User: The target is a putative pre-16S rRNA nuclease from the Bacteroidota/Chlorobiota group.

Target sequence: MVLPLALVDARPRIAAVDVGRRRIGVAVTDPLRLFARAVGTFPAPVALAELRKIHEADGIETVVVGWPLTPEGTEGEAVARTKPFISRIRKALPGVEVQVQDERFSTKRAQQALIAHGVGRKKRRKAQGQVDAAAAAVILQDWLADQGEG

Starting minibinder: DEEIEEILEKLKKMSPKELIEFYEKLIEGRLGLSPEEERKVIKELRKMFRKNPQEITIIYLANQ

Advisor: All structures and effects described here come from computation, not from experiments.

User: The first variant makes R50->A and Y60->F in the binder. R50 rests against target G150, and Y60 against target R37 and A38. What happens?

Advisor: Predicted affinity holds level, so the starting sequence remains the working design. A50 only grazes target G150, while F60 lies against target F35 and R37. Neither the long arginine nor the tyrosine hydroxyl appears essential here.

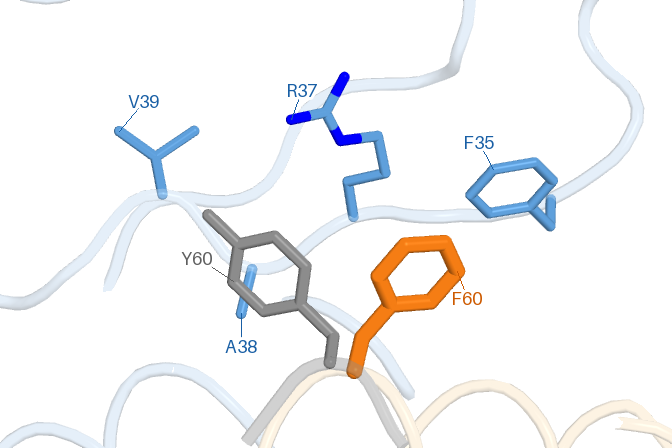
Y60->F beside target F35, R37, A38 and V39, with the old side chain gray, the new one orange and target residues blue. Only one of the repeated predictions is pictured each time, with dashes for its possible hydrogen bonds; some don't hold up in repeat predictions, and the text doesn't count them.

User: What about Y23->H with L61->I? Y23 hydrogen-bonds to target D30 and touches target L34 and F35; L61 meets target Q130.

Advisor: The pair is predicted to be tolerated, without a gain, and is not kept. H23 retains the tyrosine's contacts, and I61 meets target A134. The binder shifts, and its R46 loses a hydrogen bond to the backbone of target E149. Histidine may cope because it also offers a hydrogen-bonding ring.

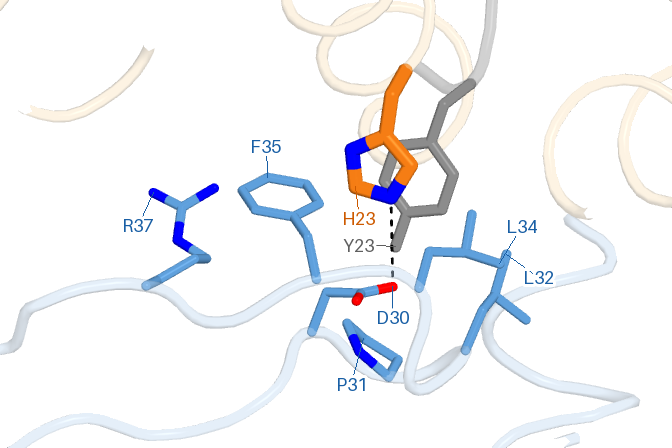
Y23->H near target D30, L32, L34 and F35.

User: Neither I20 nor A62 has a steady contact with the target. What do I20->L and A62->I do?

Advisor: They bring a large predicted gain, and both enter the working design. L20 reaches target F35, as binder Y60 now does, while I62 brushes target L114, H117 and V119. Fuller burial of target F35 is a plausible reason, though the two changes cannot be credited separately.

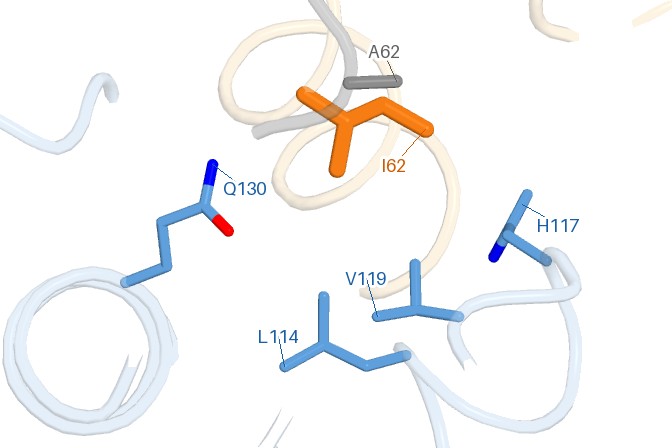
A62->I near target L114, H117, V119 and Q130.

User: In that design, R46 hydrogen-bonds to the target backbone at L32 and R33 and touches target L34. F49 sits against target L34 and F35. How do R46->Y and F49->Y fare?

Advisor: Computed binding goes down sharply, and both are discarded. The binder cannot be placed reliably, so its new contacts are unknown. Losing the backbone hydrogen bonds or pushing a hydroxyl into a nonpolar patch could each contribute.

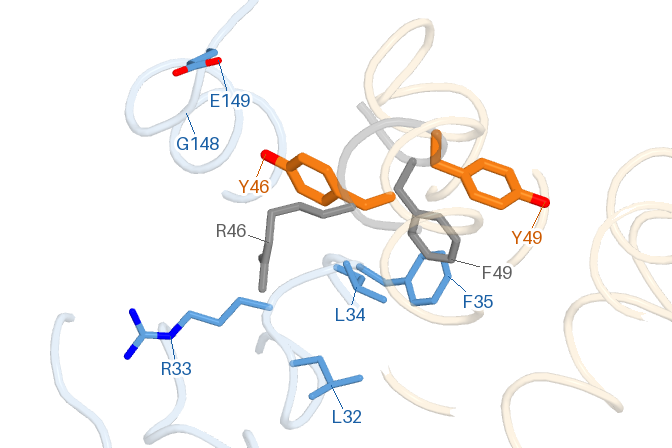
R46->Y and F49->Y with target L32, R33, L34 and F35.

User: And T57->I? The threonine touches target A137 and hydrogen-bonds to target Q141 and the backbone of target A36.

Advisor: Predicted affinity rises, and I57 joins the working design. It nestles among target I115, A137 and V138, although binder L61 loses contact with target A134. Covering these nonpolar side chains apparently outweighs the two hydrogen bonds given up.

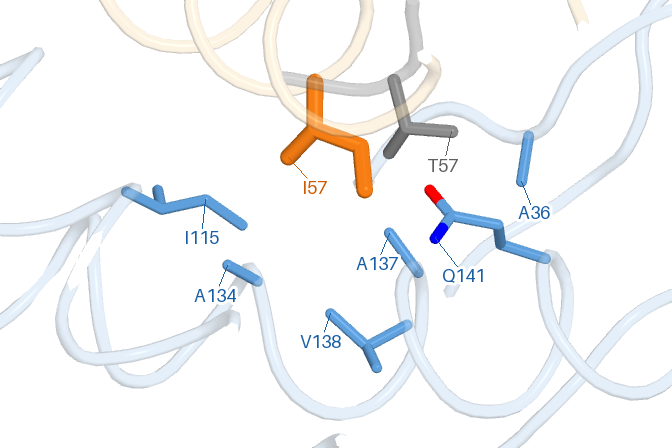
T57->I among target A36, I115, A137, V138 and Q141.

User: Binder E38 just brushes target V8, and R50 now hydrogen-bonds to the backbone of target G148. What follows from E38->A with R50->F?

Advisor: A large predicted loss, so neither is kept. The new alanine has no lasting contact, F50 leans on target L144 and A145, and binder R46 ends up near the similarly positive target R11. That repulsion and the lost hydrogen bond may both matter, but neither change is isolated.

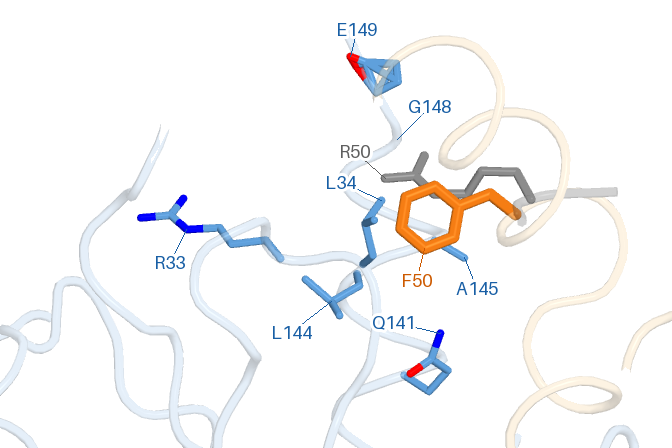
R50->F near target L144, A145, G148 and E149.

User: I56 lies against target F35. What does I56->V do?

Advisor: Predicted affinity falls, and I56 stays. Valine still touches target F35, but with one carbon fewer it probably fills the space beside the ring less completely.

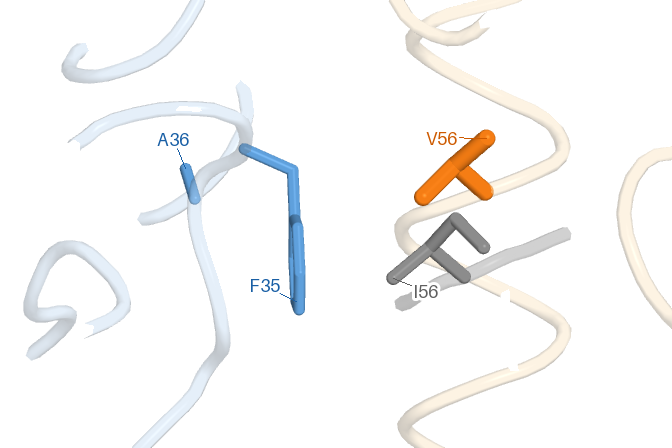
I56->V beside target F35 and A36.

User: How about F49->L with E55->Y? F49 contacts target L34 and F35, while E55 has no regular partner on the target.

Advisor: This variant is predicted to be very damaging and is dropped. L49 keeps both neighbors and Y55 reaches target Q141, but the binder moves: its L20 and Y60 leave target F35, and its I57 leaves target A137. The F49 ring may help hold the surrounding interface in position, though Y55 could also drive the movement.

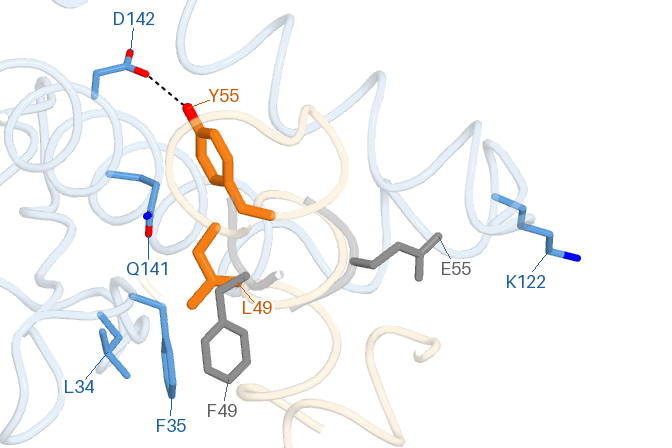
F49->L and E55->Y with target L34, F35, K122, Q141 and D142.

User: L26 skims target L32, and R46 lies along target L34 and E149. What comes of L26->F and R46->M?

Advisor: Computed binding goes down, leaving the working design as it is. F26 still only skims target L32, and M46 keeps the arginine's neighbors, so the contacts do not explain the result. Removing a positive charge near target E149 is one possibility.

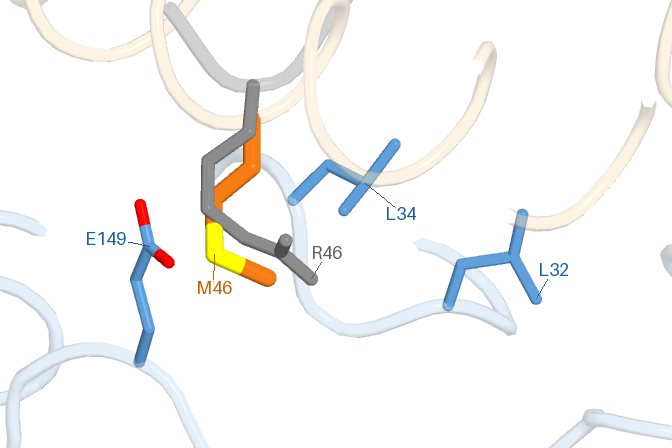
R46->M beside target L32, L34 and E149.

User: What about R46->K with Y60->L? R46 touches target L34 and E149, and Y60 touches target F35 and R37.

Advisor: The pair is predicted to be advantageous, and both changes are carried forward. Each new residue keeps those neighbors. K46 adds a hydrogen bond to the backbone of target E149, and binder Q64 now touches and hydrogen-bonds to target Q130. These added bonds may account for the gain, but each change's share is unknown.

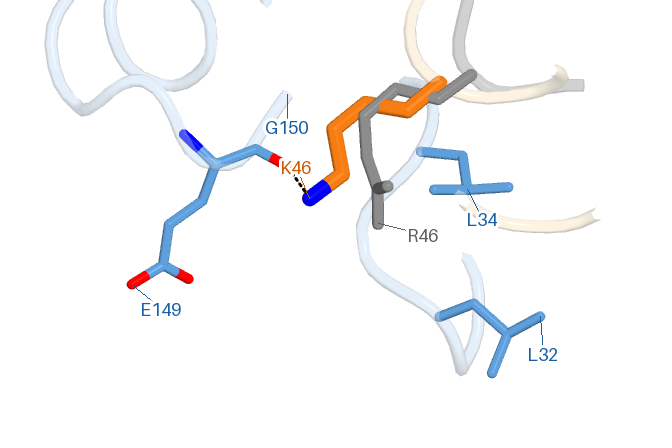
R46->K near target L32, L34, E149 and G150.

User: Q54 rests against target Q111. What is the effect of Q54->L?

Advisor: Computed binding is essentially unchanged, and Q54 stays. L54 meets target A110, binder I58 gains target L114 and H117, and binder I57 and I58 both lose target I115. Binder L45 also leaves target L34. The gained and lost contacts seem to cancel.

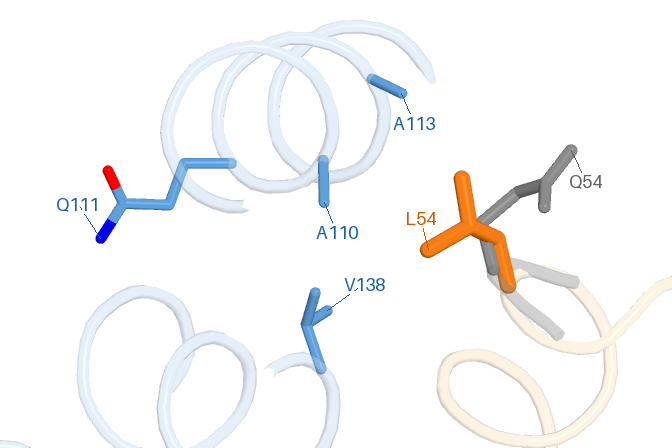
Q54->L near target A110, Q111, A113 and V138.

User: E28 makes only a glancing contact with target P4, and I56 touches target F35. How does E28->K with I56->V turn out?

Advisor: Predicted affinity falls steeply, and the variant is set aside. K28 has no steady partner, while V56 still meets target F35. New contacts form at target L5, A6 and the E149 backbone, but binder K46 stops resting on target E149, and binder I57 and I58 leave target I115. Valine alone gives a predicted loss in an earlier design, so it likely bears part of the cost.

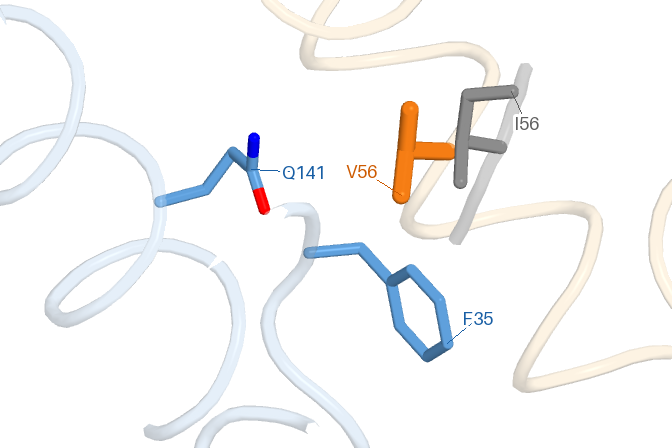
I56->V with target F35 and Q141.

User: Y23 hydrogen-bonds to target D30 and contacts target L32, L34 and F35; I27 also touches target L32. What do Y23->H and I27->E give?

Advisor: They give a large predicted loss and are not adopted. H23 keeps target D30 and F35 but loses both leucines. E27 touches target P31 and sits near the negative target D30, and binder I57 and I58 lose target I115. Since H23 is tolerated in an earlier pairing, the likelier cause is E27, which trades a nonpolar contact for charge repulsion.

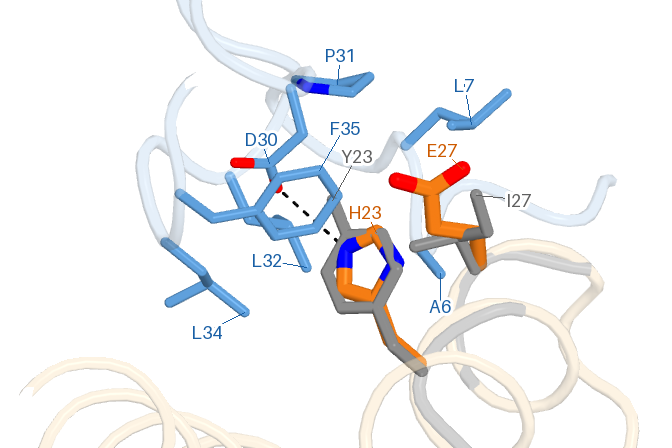
Y23->H and I27->E around target D30, P31, L32, L34 and F35.

User: And Y23->S with F49->W? Both original rings touch target L34 and F35, and Y23 also has target L32 and its hydrogen bond to target D30.

Advisor: Computed binding goes far down, so both original residues stay. S23 loses the hydrogen bond and hardly reaches target L34 and F35, while W49 holds only target F35. The binder repositions, gaining some contacts but pulling its I56 off target F35 and its I57 and I58 off target I115. Serine is probably too short and tryptophan may be too bulky, though their effects are not separated.

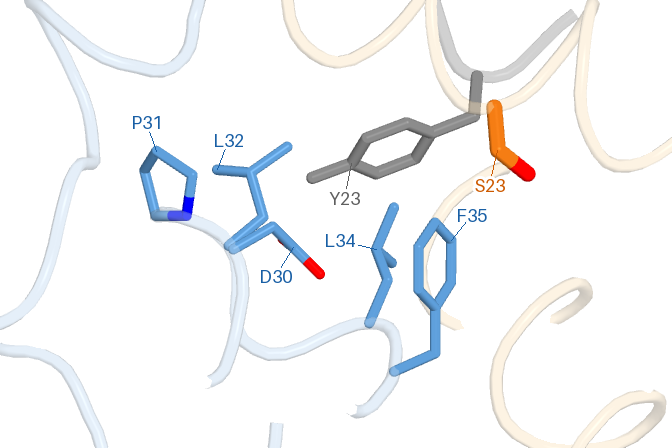
Y23->S beside target D30, L32, L34 and F35.

User: What does F49->H do by itself, where the phenylalanine meets target L34 and F35?

Advisor: It is predicted to be severely damaging and is rejected. No dependable bound arrangement emerges, so there are no new contacts to read. Histidine's smaller, polar ring presumably suits these two nonpolar side chains poorly.

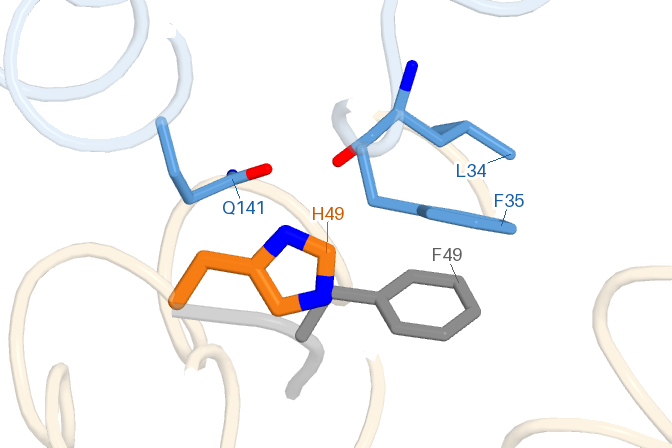
F49->H with target L34, F35 and Q141.

User: I57 sits against target I115 and A137. How does I57->Y fare?

Advisor: Predicted affinity falls a long way, and I57 is retained. Y57 meets target A113 and Q141 as the binder settles differently. Binder E24 forms a salt bridge with target R37 and binder E38 engages target V8, but binder L45, K46 and P53 lose contacts with target L34, E149 and Q141, respectively. Tyrosine seems too large for the space isoleucine occupies.

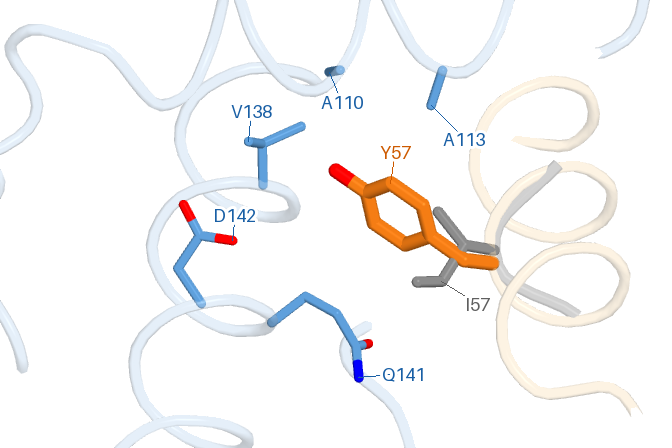
I57->Y near target A110, A113, V138 and Q141, with the old binder overlaid on the new pose.

User: I62 now contacts target V119 and K123. What happens with I62->D?

Advisor: The change is predicted to be tolerated but offers no advantage, so I62 stays. D62 lightly touches target G118, V119, G120 and K123. This position is probably exposed enough to accept a charge, perhaps helped by the nearby target lysine. That hints that L20 matters more in the earlier paired gain, without proving it.

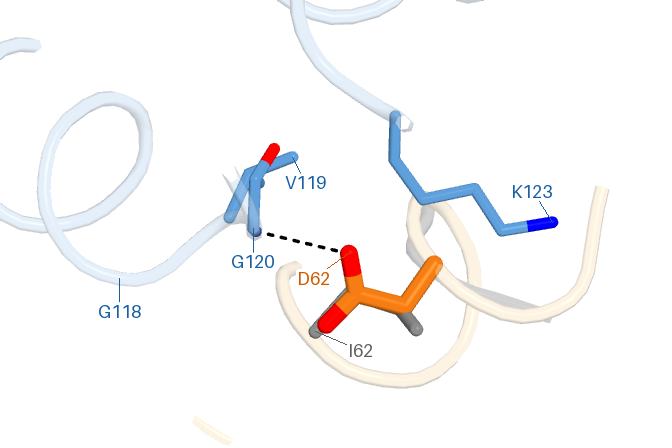
I62->D beside target G118, V119, G120 and K123.

User: What about F49->Y alone, adding a hydroxyl to the ring that contacts target L34 and F35?

Advisor: The predicted loss is large, and F49 remains. The binder's position is too uncertain to assign contacts. The hydroxyl likely lacks room or a polar partner, and this change could be enough to explain the result of its earlier pairing with R46->Y.

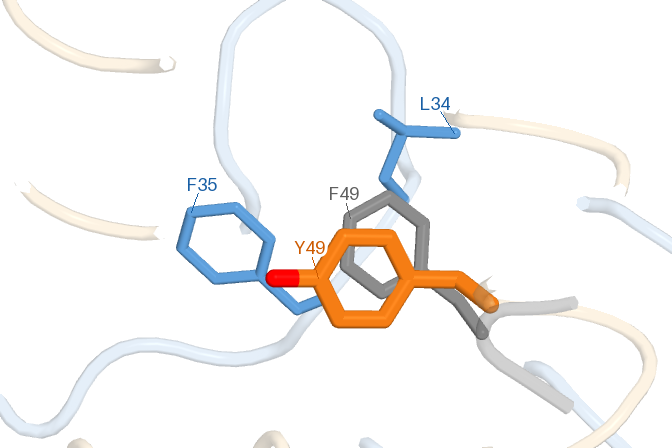
F49->Y beside target L34 and F35.

User: Which design comes out best overall?

Advisor: The working design with I20->L, R46->K, T57->I, Y60->L and A62->I. Its predicted affinity is far above that of the start, and its interface is modelled with confidence.

Final sequence: DEEIEEILEKLKKMSPKELLEFYEKLIEGRLGLSPEEERKVIKELKKMFRKNPQEIIIILLINQ

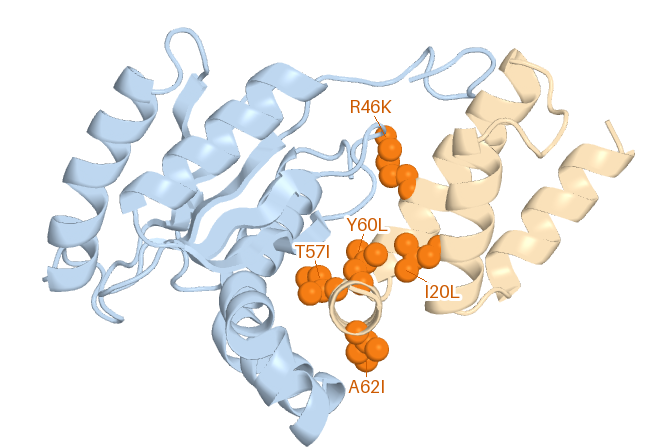
The whole final complex, with the target pale blue, the binder pale orange and side chains that differ from the start as orange spheres.

User: What does this target want from a binder?

Advisor: The predictions favor a closely fitted nonpolar surface over target L32, L34 and F35, supplied by binder L20, Y23, I27, I42, L45, F49, I56 and L60. Position 49 looks strictest, since every variant replacing phenylalanine brings a large predicted loss. Position 56 prefers isoleucine to valine, and position 23 appears to need a ring that can hydrogen-bond to target D30. Position 60 does not need to be aromatic.

At a second patch, around target I115 and A137, the predictions favor isoleucine at binder position 57 over threonine or tyrosine, with binder I58 and L61 extending the contact toward target V119 and V131. Lysine at binder position 46, near target E149, is favored together with L60, while binder positions 54 and 62 accept polar or nonpolar side chains.

The predictions argue against polar rings at binder position 49, short side chains at 23 and 56, a bulky ring at 57, and a negative charge facing target D30. New contacts at the edge do not appear to repay loosening the fit around target L34 and F35.